User: What chemical problem does this site on dihydroneopterin aldolase, from the TACK group of archaea, pose for a minibinder?

Target: MPTSCENAAFEAGIKLGALYHQFIGMPININMIDRVKRIIEDSIKNQPYVKDVKVHIKRDEVEKNINIFGYTTLKSRMLTVTVTVIYNDCLAKAIMDYNEELQFSLMKLVEIRRINPR

Starting binder: MKFLRKLAEYKYDDDYYAIAEEWEDDNGNIYTVFRLNFDGIPFVLVSDDPEIAKAYSGAAEVTKERVEKLKQ

Here is the predicted structure of the unmutated complex.
Amino acid sequence: MPTSCENAAFEAGIKLGALYHQFIGMPININMIDRVKRIIEDSIKNQPYVKDVKVHIKRDEVEKNINIFGYTTLKSRMLTVTVTVIYNDCLAKAIMDYNEELQFSLMKLVEIRRINPR
Amino acid sequence: MKFLRKLAEYKYDDDYYAIAEEWEDDNGNIYTVFRLNFDGIPFVLVSDDPEIAKAYSGAAEVTKERVEKLKQ
């Protein structure tokens, strides 16, 4: 039987994966960055066990990828995402950020702890 | 990156599976790769964090439990 903290870490990963699958590839330009950030945060916050989501869209990465029509598509290298999940009595906070050396996004656990019931 | 071994695996069908793999980069650093699909939505998670690797060693069991609840 998985522990509450194993479930919390797993849910954090599922939510990060879902975020990337749902939003990678959407057309984006500089003017949309703040709005897209909030849409992503709001969308994922509605999911089960999610306490908080913080999305950072790297403006310089968006700018470098703008095509001749004035837009790009959202790419994993543009995103840093922090998700906080509570599953039963366990809080897990994970960050997913692009690693330039490896050329893909890595997920790291930044906090995992039991929550007092009261 | 080169594949080393499969750490855990559960597959109900093409729309529900969880596979944890161990991989190595050119410098000898070890990564856990999670290949997940839940409700037909595939994704891959990569981590070098040993606490995340430990939690995800149980990913197959968590996925199996969730699938059993959905399919009863």

Model: The binder must cover a partly hydrophobic target helix, around F10 and I14, and meet a neighbouring strand, around M107, while accommodating nearby charges and backbone polar groups. All structures and binding outcomes here are computer predictions rather than measurements.

User: Does R to A at binder position 66 impair predicted binding?

Model: Yes, it does. From the binder's helix, R66 hydrogen-bonds to target N7 and forms a salt bridge with E11. Alanine can do neither, which may explain why the variant has no reliable placement. The starting design remains the parent.

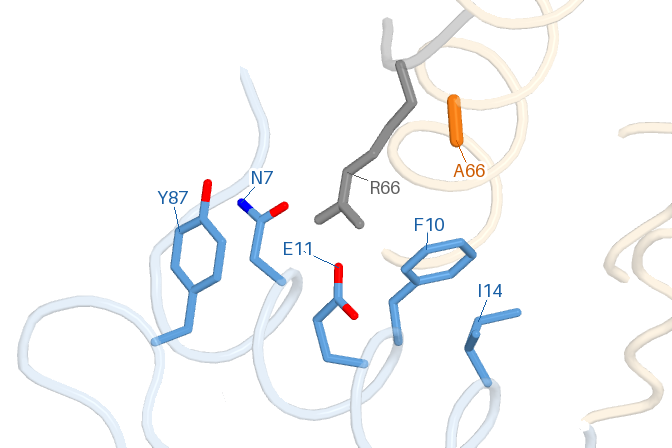
R to A at position 66 near target N7, F10 and E11, with the old side chain gray, the new orange and target residues blue. Here and below, any dashes link polar atoms that lie close in one sampled model; the text counts only contacts that most of the models share.

User: Does A to K at position 59 enhance predicted affinity?

Model: No, it is greatly diminished. The helix residue A59 rests against target F10, and with lysine the docking becomes uncertain. A long, charged chain probably fits poorly against that ring.

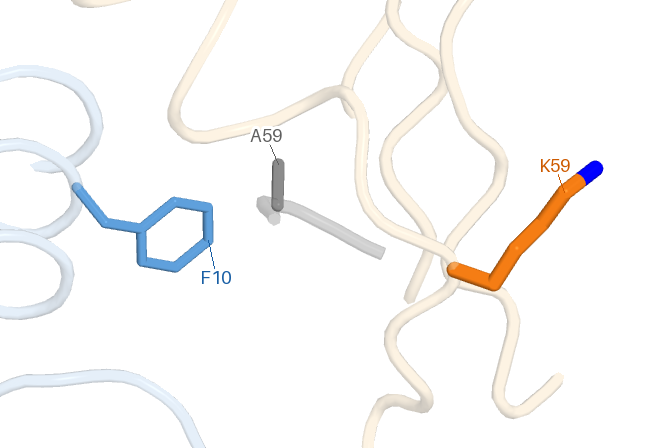
A to K at position 59, overlaid on the parent's pose beside target F10.

User: Does D to W at position 49 leave binding unchanged?

Model: No, predicted binding falls steeply. The loop residue D49 hydrogen-bonds to the backbone of target L109. Tryptophan yields no dependable pose, perhaps because it replaces that small acceptor with a bulky ring.

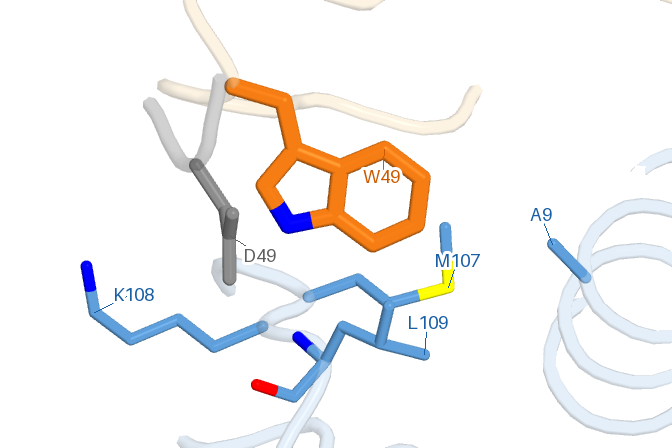
D to W at position 49, overlaid on the parent's pose near target M107, K108 and L109.

User: Is binding diminished with E to D at position 61?

Model: No, it is predicted to hold. In the helix, E61 hydrogen-bonds to target M1's backbone and touches P2. The shorter aspartate only grazes P2, so that bond seems dispensable. The parent stays.

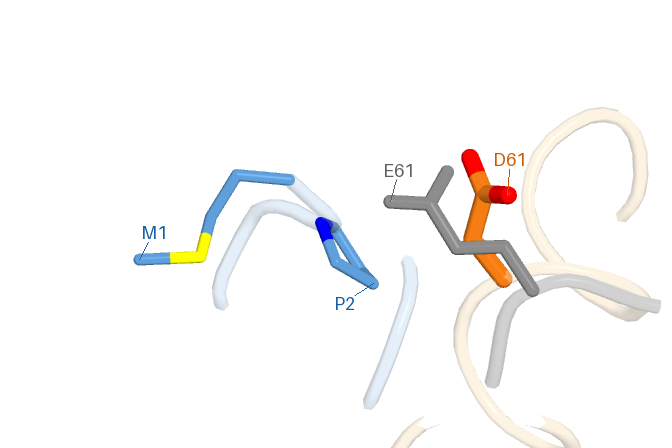
E to D at position 61 beside target M1 and P2.

User: Is binding lost with F to Y at position 43?

Model: No, modelled binding is preserved, without a gain. From the binder's fourth strand, either ring lies against target I14 and G17, and the added hydroxyl finds no partner.

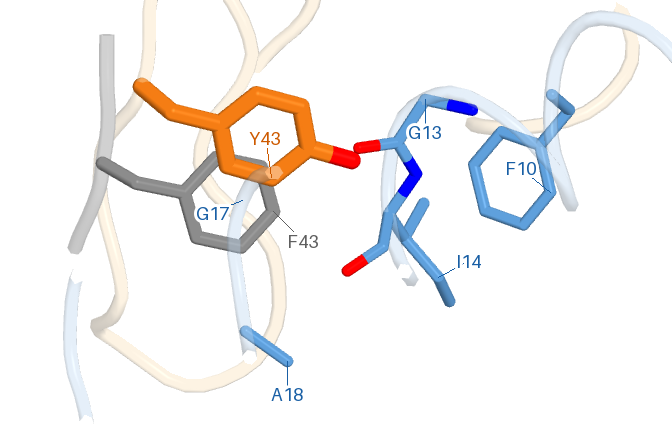
F to Y at position 43 near target I14 and G17.

User: Does L to K at position 45 undermine the parent's binding?

Model: Yes, severely, in the prediction. L45, on the same strand, nestles against target G13 and M107. The lysine variant cannot be placed with confidence, plausibly because burying a charge there is costly.

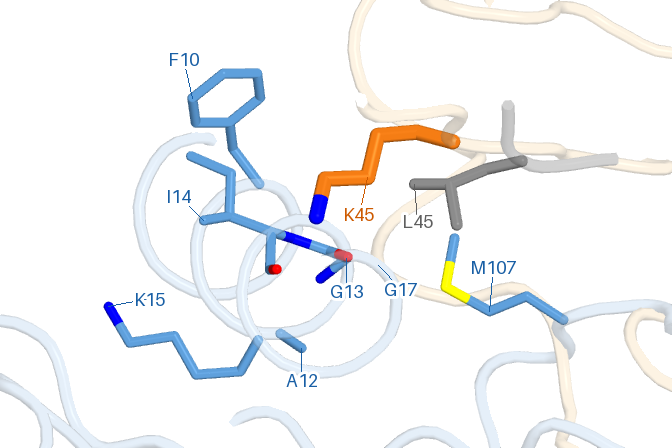
L to K at position 45, overlaid on the parent's pose near target G13 and M107.

User: Do F to L at position 38 and I to K at position 41 together impair binding?

Model: No, predicted binding is about the same. Neither side chain at 38, in the third strand, keeps a steady target contact, while K41 in the fourth touches target H21 as isoleucine does. Neither mutation is kept.

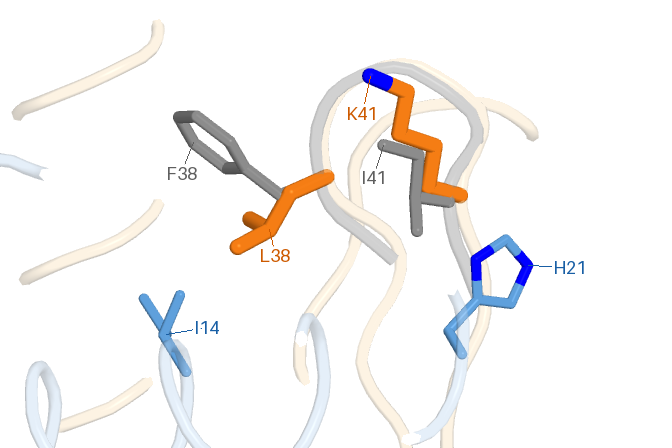
F to L at position 38 and I to K at position 41, with target I14 and H21.

User: Do D to E at position 25 and Y to L at position 56 enhance affinity?

Model: Yes, predicted affinity rises, and this becomes the parent. Strand residue 25 loses a faint contact with target L102. In the helix, Y56 reaches target M107 and hydrogen-bonds to the backbone of A9, F10 and G13, whereas L56 contacts L109.

The binder shifts: its L36 and F38 meet target F10 and its V46 meets K108, while contacts with L102 and F104 and a hydrogen bond from binder S47 disappear. The smaller leucine may permit this reseating, but neither mutation can be credited separately.

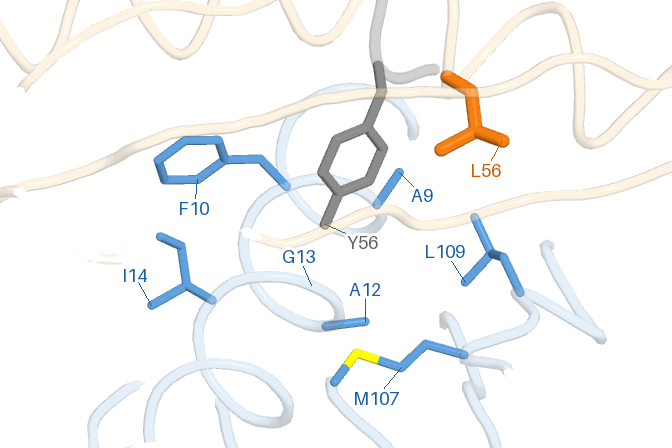
Y to L at position 56 among target A9, F10, G13, M107 and L109.

User: Does A to W at position 55 leave binding unchanged?

Model: No, computed binding goes up. From the helix, alanine touches only target I112, while tryptophan also reaches C5 and E6, apparently filling spare room. Binder P42 gains contact with target H21, and binder D48 forms a salt bridge with K108. W55 is carried forward.

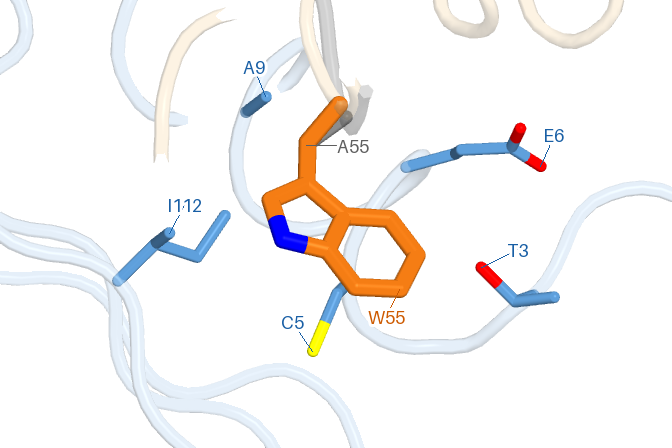
A to W at position 55 near target C5, E6 and I112.

User: Is binding diminished with E to I at position 61?

Model: No, it is comparable in the model. Both side chains touch target P2, though binder P42 loses H21. Charge seems unimportant here, and E61 stays.

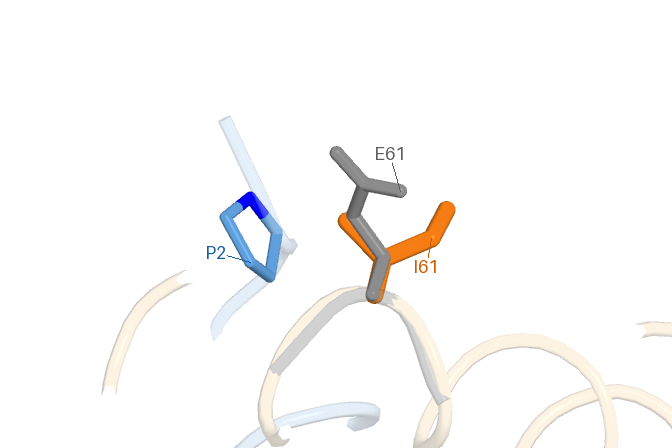
E to I at position 61 beside target P2.

User: Is binding lost with V to Q at position 62?

Model: Yes, predicted binding declines sharply. The helix residue V62 fits among target P2, E6, N7 and F10. Glutamine keeps P2 and F10 and hydrogen-bonds to E6's backbone, but binder L36 and F38 lose target I14, and P42 loses H21. The longer, polar chain may pry the surfaces apart.

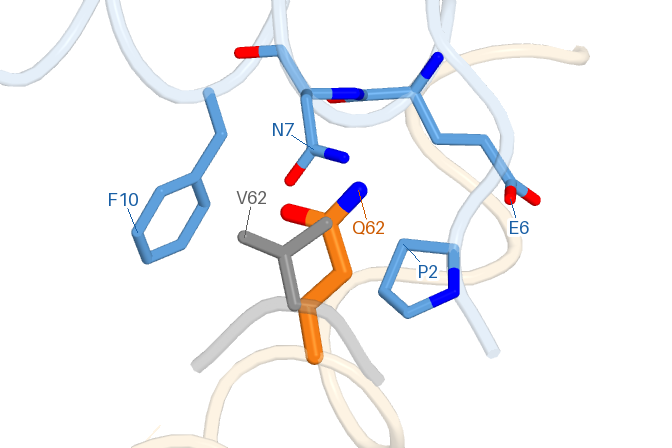
V to Q at position 62 among target P2, E6, N7 and F10.

User: Do L to F at position 36 and R to Q at position 66 undermine the parent?

Model: Yes, predicted binding is far weaker. In the parent, L36 on the third strand touches target F10 and I14, and R66 engages N7, F10 and E11. The variant has no trustworthy pose. Losing the salt bridge would echo the alanine result, but crowding by phenylalanine could also contribute.

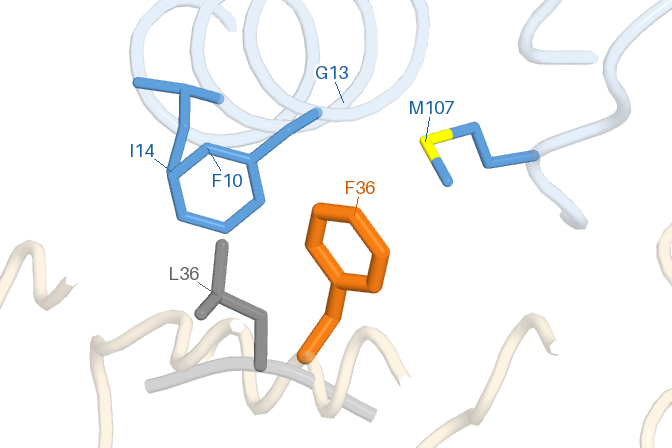
L to F at position 36 near target F10 and I14.

User: Does E to R at position 65 impair binding?

Model: Yes, modelled binding is impaired. Both residues touch target P2 from the helix, so the contacts do not explain the drop.

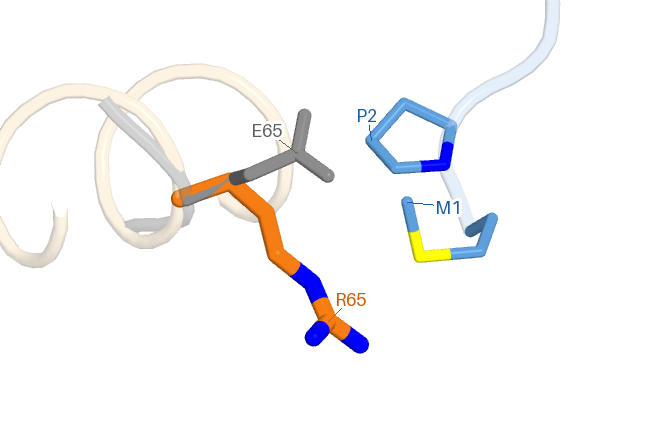
E to R at position 65 beside target M1 and P2.

User: Does I to K at position 41, alone, enhance affinity over the current parent?

Model: Yes, predicted affinity is enhanced, and K41 is kept. It contacts target H21 just as isoleucine does, leaving the cause unclear. Its earlier neutral showing involves a different parent and an accompanying mutation, so context may matter.

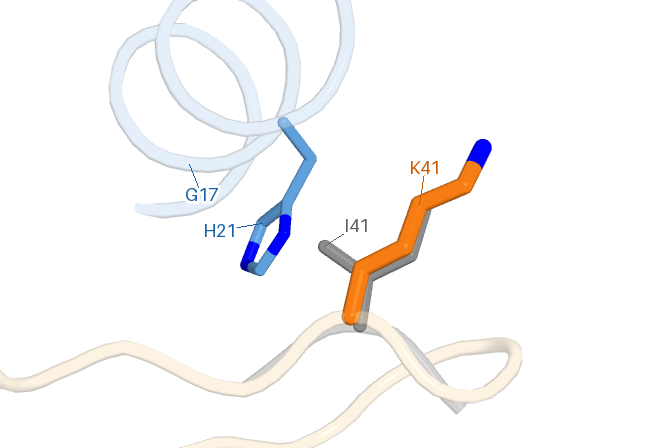
I to K at position 41 near target G17 and H21.

User: Does I to W at position 52 leave binding unchanged?

Model: No, predicted binding drops heavily. The helix residue I52 lies along target L109, V110 and E111. Tryptophan keeps L109 but otherwise meets A12, G13, A94, M107 and K108, and the binder moves. Despite new contacts elsewhere, binder F38 loses target F10 and I14, and P42 loses its backbone hydrogen bond to H21. The ring seems too large for the parent's arrangement.

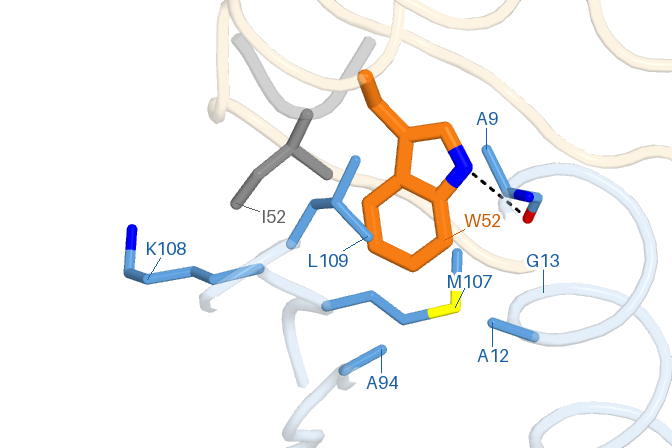
I to W at position 52 near target G13, A94, M107 and L109, with the parent overlaid on the new pose.

User: Is binding diminished with F to W at position 43?

Model: Yes, greatly, by prediction. F43 covers target G13, I14, G17 and M107. Tryptophan adds L16, Y20 and a hydrogen bond to G13's backbone, but leaves I14. Since tyrosine is tolerated in the starting design, a single ring may suit this glycine-lined surface better than a fused pair.

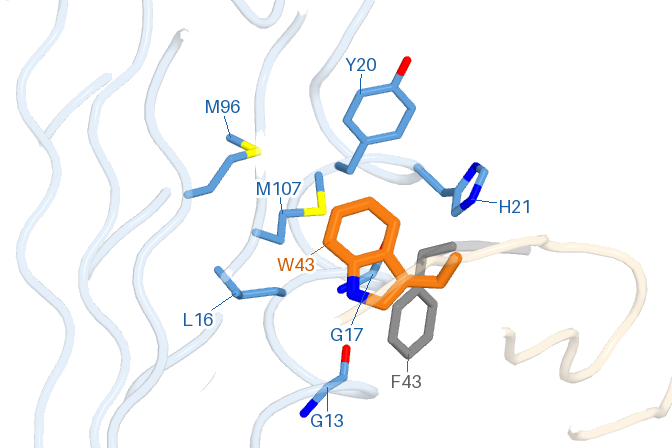
F to W at position 43 near target G13, L16, G17, Y20 and M107.

User: Is binding lost with L to V at position 36?

Model: No, the model predicts a gain, making this the parent. Leucine contacts target F10 and I14, while valine only brushes F10. However, binder F34 now reaches F10 and binder I52 reaches I112, suggesting that less bulk lets other residues settle in.

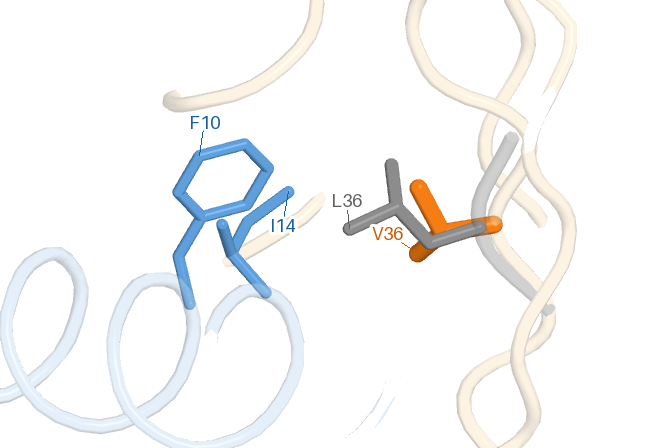
L to V at position 36 near target F10 and I14.

User: Does E to I at position 65 undermine that parent?

Model: No, it keeps pace in predicted binding. Either residue touches target P2. Added contacts, from binder W55 to target E6 and binder T63 to F10, bring no clear benefit, so E65 stays.

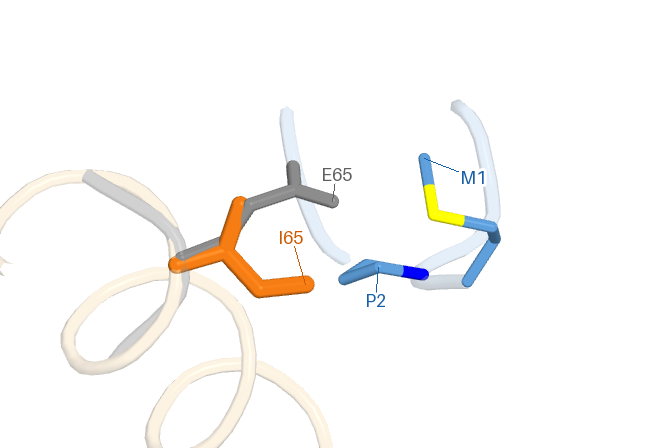
E to I at position 65 beside target M1 and P2.

User: Which design is best overall?

Model: The valine 36 variant, predicted to bind far better than the start, with a confidently modelled interface. It carries D to E at 25, L to V at 36, I to K at 41, A to W at 55 and Y to L at 56.

Final binder: MKFLRKLAEYKYDDDYYAIAEEWEEDNGNIYTVFRVNFDGKPFVLVSDDPEIAKWLSGAAEVTKERVEKLKQ

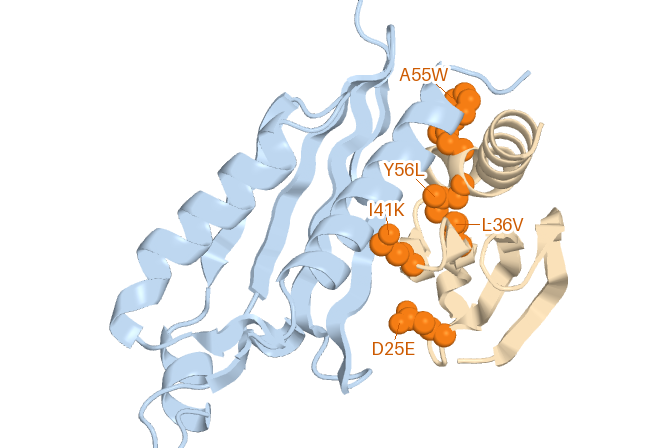
The final complex, with the target pale blue, the binder pale orange and side chains differing from the start as orange spheres.

User: What does this target want from a binder?

Model: The predictions favor closely fitted hydrophobic cover for target F10 and I14: binder rings at 34, 38 and 43, with compact side chains at 36, 59 and 62. Along the target strand, they favor aliphatic residues at binder 45, 52 and probably 56, with V46 pairing its backbone to target M107 and L109. Tryptophan suits position 55, facing C5 and I112.

The favored polar contacts are binder R66 with target N7 and E11, and D48 with K108. Lysine suits 41, beside H21, and aspartate is worth keeping at 49. Position 61 is permissive, while binder E25 sits near the like charge of target E101, a possible liability.

The predictions argue against lysine at 45 or 59, glutamine at 62, arginine at 65, removing R66, and tryptophan at 43, 49 or 52. Extra contacts at one position are a poor trade when they disturb the fit elsewhere.